Scientist: Let's begin with what is on the table. The target is a coil-containing protein from an unclassified member of the Caudoviricetes, possibly one domain of it. The binder is a 91-residue minibinder.

Target sequence: MDRKEFEEKYVDEISELSENLYNTYCATVYKPHNLDYPEWGYLDINTGNLFWETAVSLYMQEASYLRSFDEN
Starting binder sequence: MRRRRRRARRLIRLRLRLFIKRVLVQLFEVLSKFPPDKALEKLREYAKLFREYDEKAFEILKSDKSDEEKLREIEEAMEELERKFDEVEEE

Predicted structure:
Amino acid sequence: MDRKEFEEKYVDEISELSENLYNTYCATVYKPHNLDYPEWGYLDINTGNLFWETAVSLYMQEASYLRSFDEN
Amino acid sequence: MRRRRRRARRLIRLRLRLFIKRVLVQLFEVLSKFPPDKALEKLREYAKLFREYDEKAFEILKSDKSDEEKLREIEEAMEELERKFDEVEEE
């Protein structure tokens, strides 16, 4: 399964992780300084893609635990 | 023989899971040191490096090497990633 196929198969899980990563990032770098930040749904595409790509990489490592890519 | 294979595979899974947790904690600790725009640039560098590691780890897991060699090579890749993260953290 290549990366594109993986993204399509797990789009819901990756989307949830992406949003959670963004919320954690905001809680880390914006909230402590009382800075305003856009909600996930209004995020520009370049920033949204960054969290998406990070989530894909993290989730692929998780999937390696749960799925055998080479059974025997 | 089967006991060695099961132990090595269990260690690989444990190592990967623990590494992901450590990486996330380390990432956000680093990001907290920077203003938002700089932190986003650091995250971009981090994501690129982690993707390279992820691809390497996947190739190791798919290889015909013994599970013991796979574990050793994955641990080496993890150490390499951590060194690169330290470089990103420094600026």

How does the starting design sit?

Colleague: It lays two helices against a mostly helical surface. On binder helix 1, Arg13 and Leu16 rest against target Tyr65, Ile20 and Leu24 meet Leu58, and Phe28 fills a spot between Leu21, Thr24 and Tyr25. On binder helix 2, Pro36 touches Val29, Tyr30 and Leu35, Leu40 and Leu43 cover Leu50 and Phe51, and Phe50 covers Ser57 and Leu58. Charge matters too: binder Arg51 pairs with target Glu53, and binder Asp54 pairs with target Arg3. Nothing here rests on measured binding; every structure and every effect is a prediction, and whether any of these designs really binds is unknown.

Scientist: Round one is F58W, on helix 2. What does a larger aromatic do there?

Colleague: It leaves the prediction essentially unchanged, so the template stays as it is. Phe58 only grazes target Met1, while Trp58 lies against Arg67. One plausible reading is that swapping one marginal contact for another gains little.

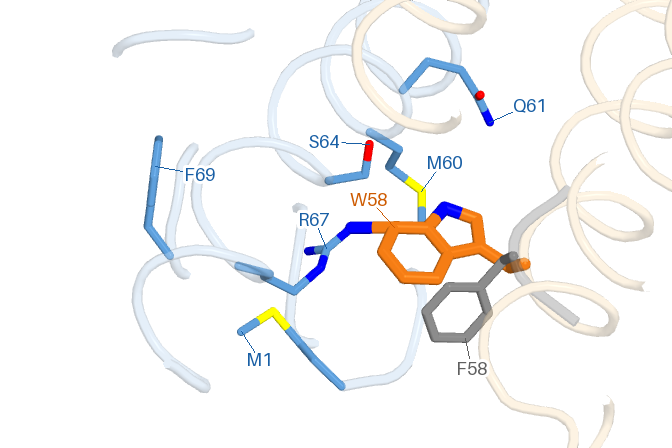
Close-up of F58W, with the old side chain gray, the new one orange and the target's Met1, Met60, Gln61, Ser64, Arg67 and Phe69 blue. Here and below, any dashes link polar atoms that lie close in one sampled model; the text counts only contacts that most of the models share.

Scientist: The next round pairs R44K + F58R, both on helix 2. How does a positive charge at 58 fare?

Colleague: The pair is predicted to impair binding, and the template is kept. Lys44 still covers target Leu50, as Arg44 does, and Arg58 reaches Met60. Elsewhere, Ile20 loses Leu58, and Leu40 loses Tyr25 and Thr47. Those lost nonpolar contacts probably matter, though the pair can't be split into separate effects.

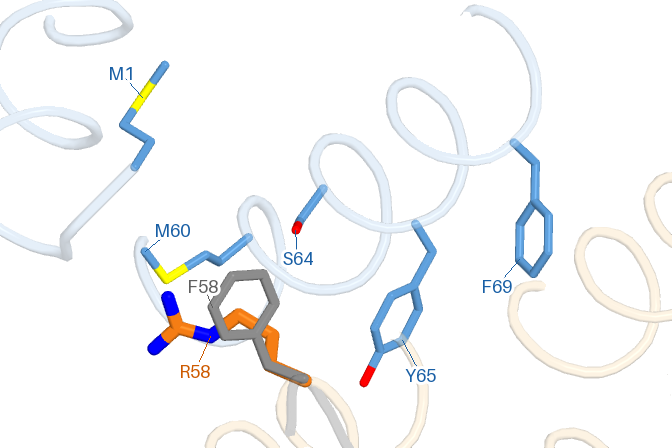
Close-up of F58R near target Met1, Met60, Ser64, Tyr65 and Phe69.

Scientist: Now four mutations at once: L16V + P36I + R51A + K62H. In the template, Leu16 touches Tyr65, Pro36 touches Val29, Tyr30 and Leu35, Arg51 pairs with Glu53, and Lys62 has no lasting contact. What happens?

Colleague: The modelled interface deteriorates badly, and the template stands. The model no longer settles on a binding pose, so the new contacts can't be read. R51A removes the charge that pairs with target Glu53, which may contribute, but the blame can't be divided among the four.

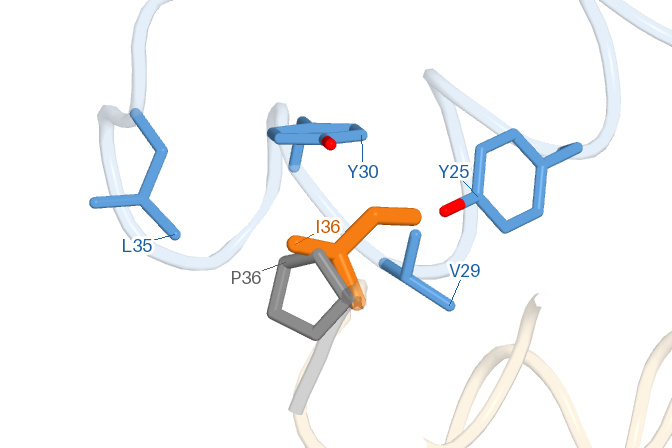
Close-up of P36I, the variant laid onto the earlier design's pose, with target Tyr25, Val29, Tyr30 and Leu35.

Scientist: F50Y + F58V comes next. One adds a hydroxyl and the other trims an aromatic. Does the balance shift?

Colleague: Hardly at all; this version performs on a par with the template in silico and isn't carried forward. Tyr50 keeps the contacts Phe50 makes with target Ser57 and Leu58 and adds a hydrogen bond to Gln61. Val58 has no steady partner. Ile20 also loses Gln61 and Leu24 loses Leu58, so the new polar contact may simply be offset.

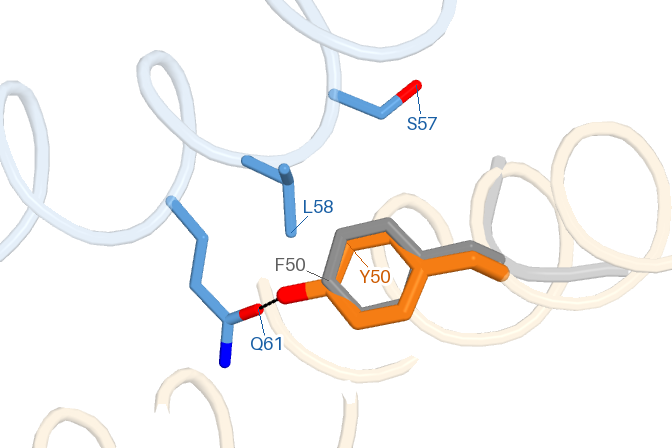
Close-up of F50Y with target Ser57, Leu58 and Gln61.

Scientist: Then R9I + R44Y + F50W + D54E. Asp54 pairs with target Arg3 and hydrogen-bonds to Gln61, and glutamate keeps its charge. Does that hold up?

Colleague: No, the set underperforms the template by a wide margin in silico, and the template remains. No reliable pose emerges. Glu54 has the same charge but a longer side chain, and Trp50 is bulkier than Phe50, so a poorer fit is possible. The contacts can't confirm it or single out a culprit.

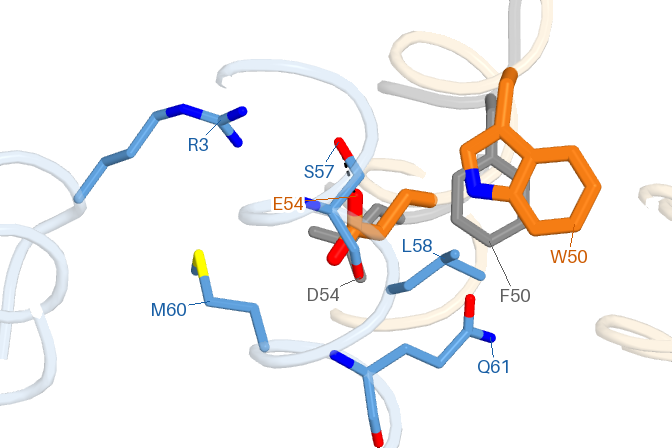
Close-up of D54E and F50W with target Arg3, Ser57, Leu58, Met60 and Gln61.

Scientist: Two on helix 1 now, L16N + F28L. Leu16 sits against Tyr65, and Phe28 against Leu21, Thr24 and Tyr25. What is the verdict?

Colleague: Binding is predicted to be strongly impaired, so neither mutation is kept. The placement is lost from the model. Asn16 puts a polar group where a nonpolar one met an aromatic ring, and Leu28 gives up a ring of its own. Either could hurt, and this round can't separate them.

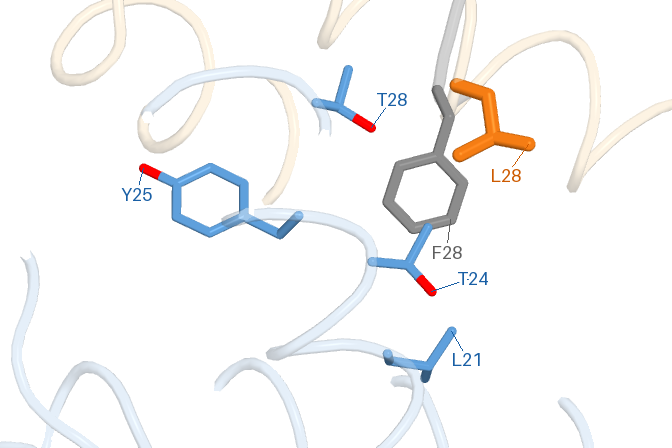
Close-up of F28L with target Leu21, Thr24, Tyr25 and Thr28.

Scientist: Here is another group: R13Y + L16V + I20W + R44I. Three of these line helix 1 near target Tyr65 and Leu58, and Arg44 covers Leu50. Do they help?

Colleague: They make the modelled interface worse, though not as drastically as the previous pair. The template is unchanged. Again there is no trustworthy pose to read. Several side chains change size together, so crowding is a possible cause but not one the contacts can show.

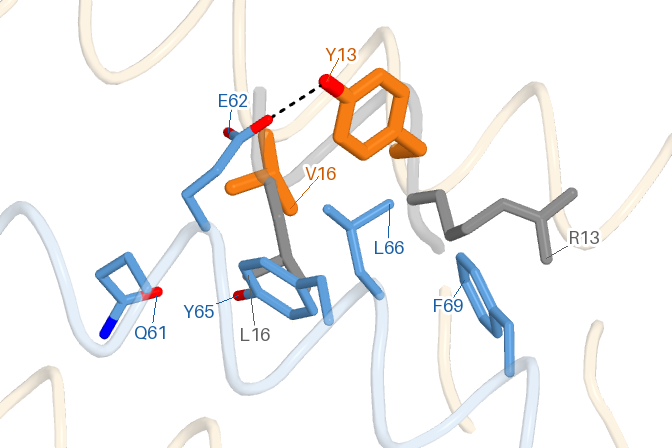
Close-up of R13Y and L16V with target Gln61, Glu62, Tyr65, Leu66 and Phe69.

Scientist: R9P + I12T + L18F + L40V follows. Arg9 and Ile12 make only glancing contact and Leu18 none, but Leu40 touches Tyr25, Thr47, Leu50 and Phe51. How does it come out?

Colleague: Far behind the template in silico, which therefore stays. The pose falls apart in the model. Val40 is smaller than Leu40 and would probably cover less of that nonpolar patch, but three other mutations share the result.

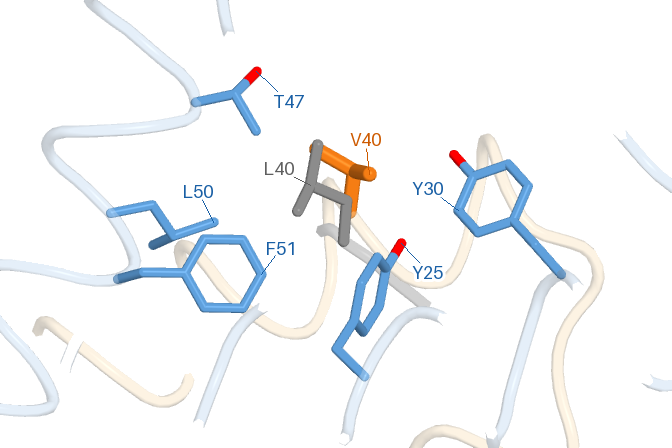
Close-up of L40V with target Tyr25, Tyr30, Thr47, Leu50 and Phe51.

Scientist: Back to a single mutation, F58I. Is a nonpolar side chain enough at 58?

Colleague: Not by this prediction: F58I impairs modelled binding and is dropped. Ile58 does rest on target Tyr65, where Phe58 merely grazes Met1, but Ile20 loses its contact with Leu58. The local gain perhaps doesn't pay for that loss.

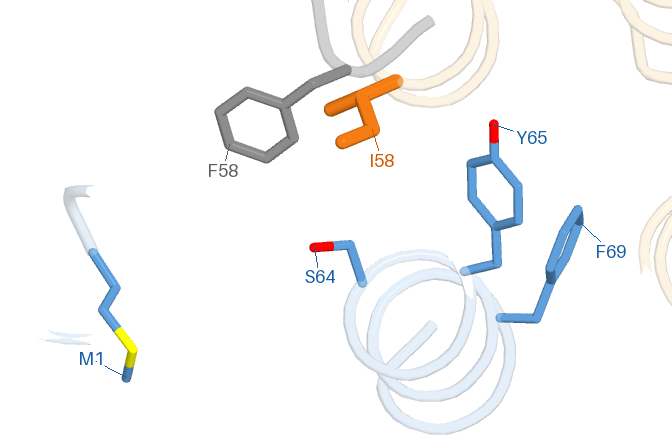
Close-up of F58I with target Met1, Ser64, Tyr65 and Phe69.

Scientist: And F28L by itself, which we saw earlier alongside L16N?

Colleague: Alone it still underperforms the template, so Phe28 stays. The model has no dependable pose for Leu28. Since this is the only change, the loss belongs to it. Leucine lacks the flat ring that Phe28 sets against target Tyr25 and its neighbours, which likely explains the drop.

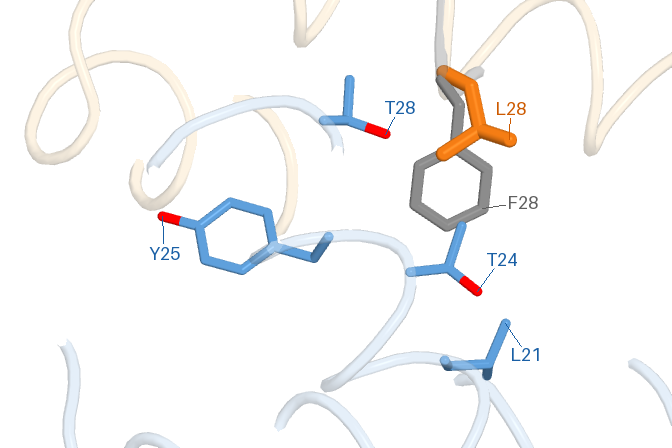
Close-up of F28L as a single mutation, with target Leu21, Thr24, Tyr25 and Thr28.

Scientist: Next, L43F + D54S. Leu43 covers target Leu50 and Phe51; Asp54 holds the salt bridge to Arg3. What does the exchange do?

Colleague: It is predicted to improve binding, and both mutations enter the template. Phe43 keeps Leu50 and Phe51 and adds Thr54. Ser54 gives up the salt bridge and the bond to Gln61, but touches and hydrogen-bonds to Ser57. Nearby, Leu31 gains Tyr25 and Ala39 gains Val29. The wider aromatic contact may outweigh the lost charge pair, though the two mutations weren't tested apart.

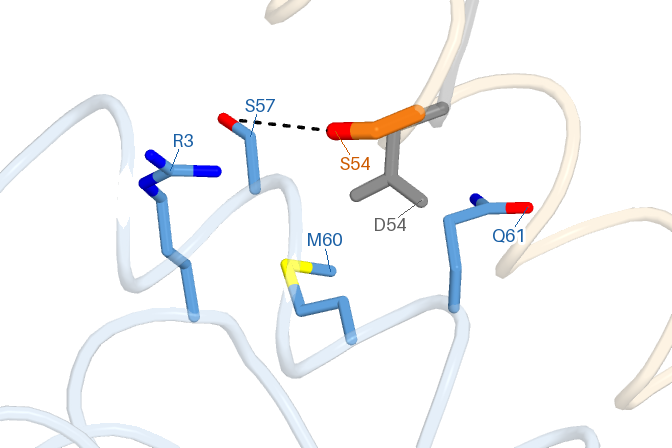
Close-up of D54S with target Arg3, Ser57, Met60 and Gln61.

Scientist: On that new template, R13P + L14I + F50L + F58W. Arg13 and Leu14 now have no steady contact, Phe50 covers Ser57 and Leu58, and Phe58 touches Met60. What changes?

Colleague: The modelled interface improves again, and all four are carried forward. Pro13 meets target Tyr65 and Phe69, Leu50 keeps both contacts of Phe50, and Trp58 spreads over Phe6, Met60 and Ser64. Ile14 still touches nothing. The larger nonpolar surface at 13 and 58 is a reasonable explanation, but F58W made no difference alone on the starting design, so the credit stays with the group.

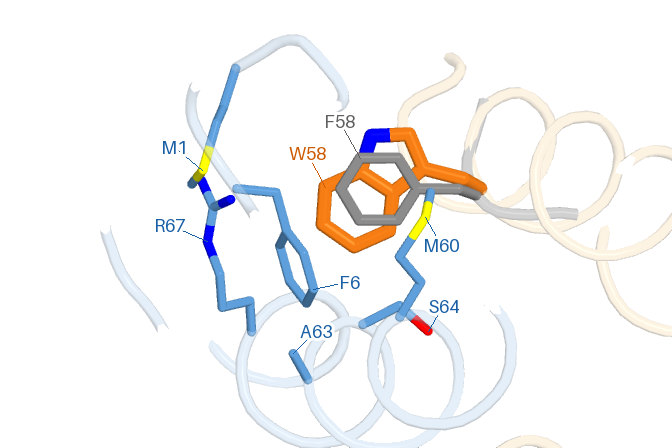
Close-up of F58W with target Met1, Phe6, Met60, Ala63, Ser64 and Arg67.

Scientist: P13E + A47R then adds two charged side chains. Pro13 is on Tyr65 and Phe69, and Ala47 only brushes Leu50 and Thr54. Do the extra contacts pay?

Colleague: They don't; the pair underperforms the template, which is kept. Glu13 lies on target Tyr65 and Leu66, and Arg47 reaches Leu50, Glu53 and Thr54, yet Tyr53 loses its hydrogen bond to Gln61. Charge placed against largely nonpolar neighbours may be costly, even where the contact list grows.

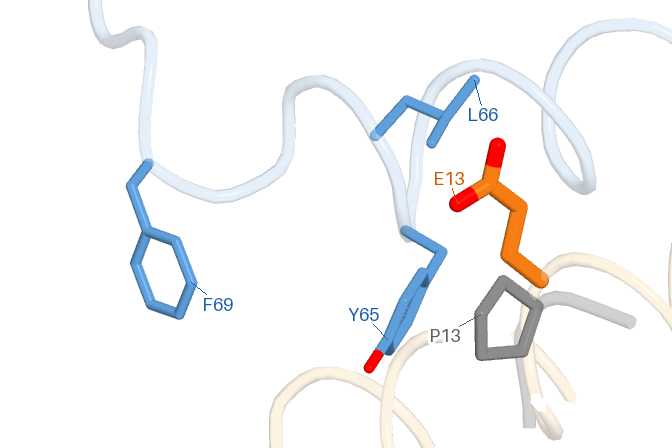
Close-up of P13E with target Tyr65, Leu66 and Phe69.

Scientist: A57S + L61F is next, towards the far end of helix 2. Ala57 skims Gln61 and Leu61 skims Ser64. Where does this land?

Colleague: Level with the template, so it isn't adopted. Ser57 hydrogen-bonds to target Gln61 and Tyr65, and Phe61 covers Ser64, Tyr65, Ser68 and Phe69. Against that, Pro13 loses Tyr65, Trp58 loses Phe6 and Glu55 loses its salt bridge with Arg3. Gains and losses seem to cancel.

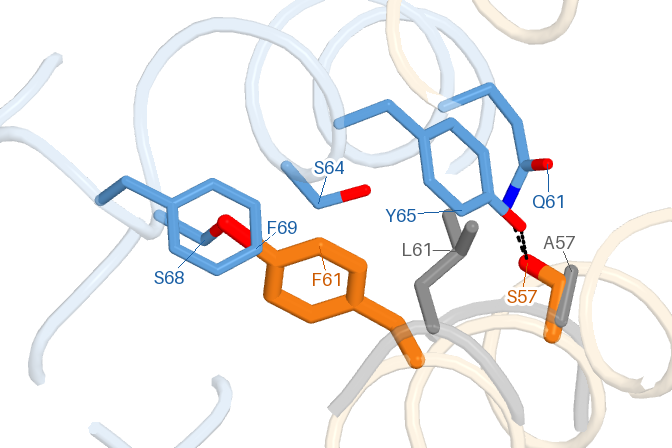
Close-up of L61F and A57S with target Gln61, Ser64, Tyr65, Ser68 and Phe69.

Scientist: A single mutation again: L40F. Leu40 touches Tyr25 and Leu50, and its backbone hydrogen-bonds to Tyr25. What does the ring do?

Colleague: It outperforms the template in silico and becomes part of it. Phe40 keeps the backbone bond to target Tyr25 and sits on Thr47 and Leu50, while Pro36 loses its own backbone bond to Tyr25. The list of contacts is no longer than before, so it doesn't fully explain the gain; a larger nonpolar side chain suiting this patch is the likeliest reason.

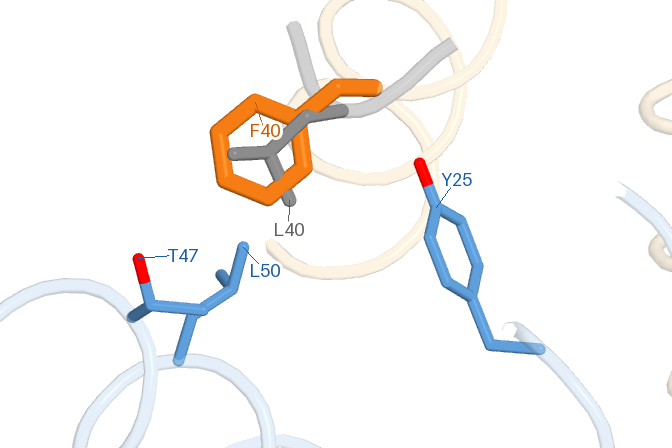
Close-up of L40F with target Tyr25, Thr47 and Leu50.

Scientist: Now P36L + A39S + A47V + S54D. Pro36 touches Val29, Tyr30 and His33, Ala39 touches Val29, and S54D restores the original aspartate. Does it hold?

Colleague: It doesn't: predicted binding is severely impaired, and the template stays put. The model finds no stable arrangement. Ser39 brings polarity to a spot beside target Val29, which may not help, but nothing here isolates it from the other three.

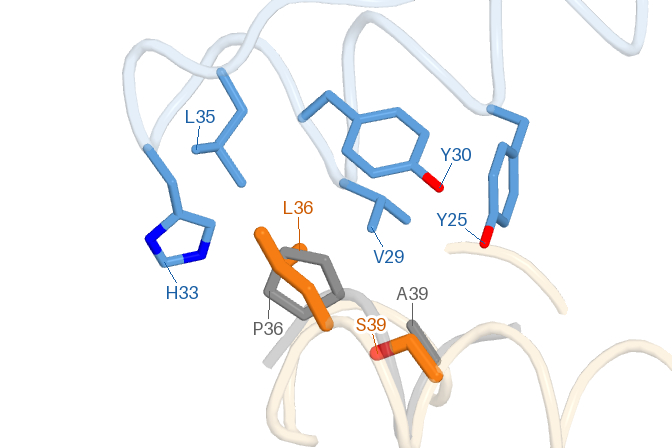
Close-up of P36L and A39S with target Tyr25, Val29, Tyr30, His33 and Leu35.

Scientist: And L31R + L50F + A57L + L61F? Leu31 sits on Tyr25, and L50F brings back the original phenylalanine.

Colleague: The modelled interface deteriorates sharply, and the template is retained. This time the contacts are readable, and many look fuller: Phe50 covers Ser57 and Leu58, Leu57 reaches Gln61, and Phe61 meets Tyr65 and Ser68. But Arg31 trades target Tyr25 for Thr28 and Val29, and Ile20 loses Leu58. A charge replacing a nonpolar side chain at 31 is one suspect; the contacts alone don't account for so large a drop.

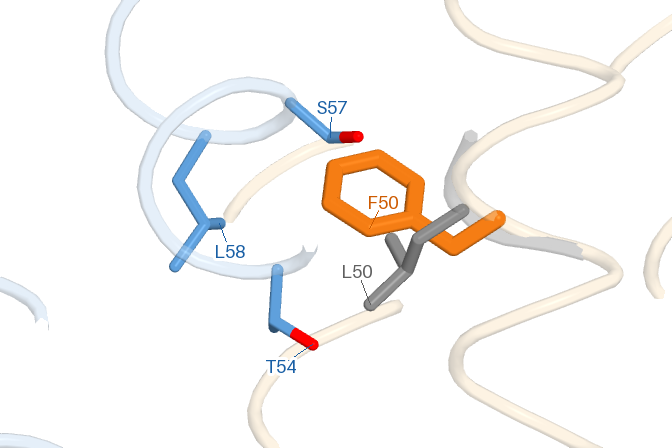
Close-up of L50F with target Thr54, Ser57 and Leu58.

Scientist: So which design ends up best?

Colleague: The one that took in L40F. It carries R13P + L14I + L40F + L43F + F50L + D54S + F58W relative to the start, and is predicted to be far better than it.

Final binder sequence: MRRRRRRARRLIPIRLRLFIKRVLVQLFEVLSKFPPDKAFEKFREYAKLLREYSEKAWEILKSDKSDEEKLREIEEAMEELERKFDEVEEE

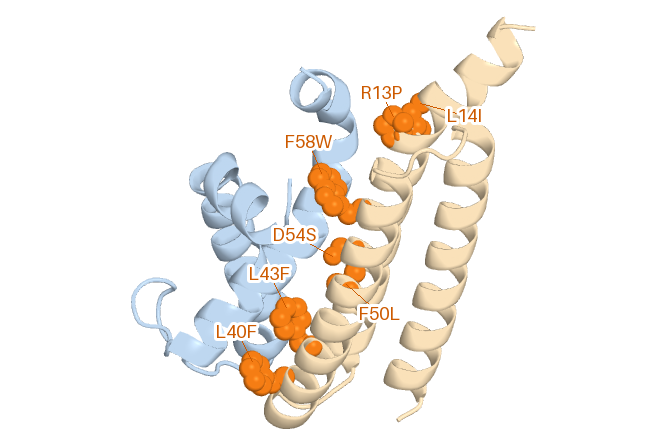
The whole final complex, with the target pale blue, the binder pale orange and the side chains that differ from the start as orange spheres.

Scientist: What, then, does this target want from a binder?

Colleague: The predictions favor a nonpolar, partly aromatic core with a few well-placed polar contacts. Phe28 belongs against Leu21, Thr24 and Tyr25; leucine there is worse even alone. Phe40 is the clearest gain, on Thr47 and Leu50. Phe43 beside it, reaching Tyr25, Leu50, Phe51 and Thr54, came in with D54S, so its own share is uncertain.

Along the rest of helix 1, Ile20 and Leu24 hold Leu58, and Leu31 holds Tyr25. At the start of helix 2, Pro36 and Ala39 fit around Val29, Tyr30 and His33. Replacements at 31, 36 and 39 appear only in groups that fare much worse, so keeping these residues is prudent rather than proven.

Position 58 favors tryptophan, on Phe6 and Met60, but only in its later setting; isoleucine is worse alone, and arginine is worse alongside R44K. Pro13 and Leu50 arrived in the same successful group, so their separate worth is open.

For polar contacts, keep Arg51 near Glu53, Glu55 near Arg3, and Tyr53 bonded to Gln61. Ser54 suits Ser57, while acidic residues at 54 need not be ruled out, since they were never tested alone against it.

Avoid putting charge on the nonpolar patches, and avoid shrinking the side chains at 28 and 40, though the evidence at 40 for valine is shared with other mutations. Above all, don't count contacts: several variants gain them and are still predicted to be no better, or worse.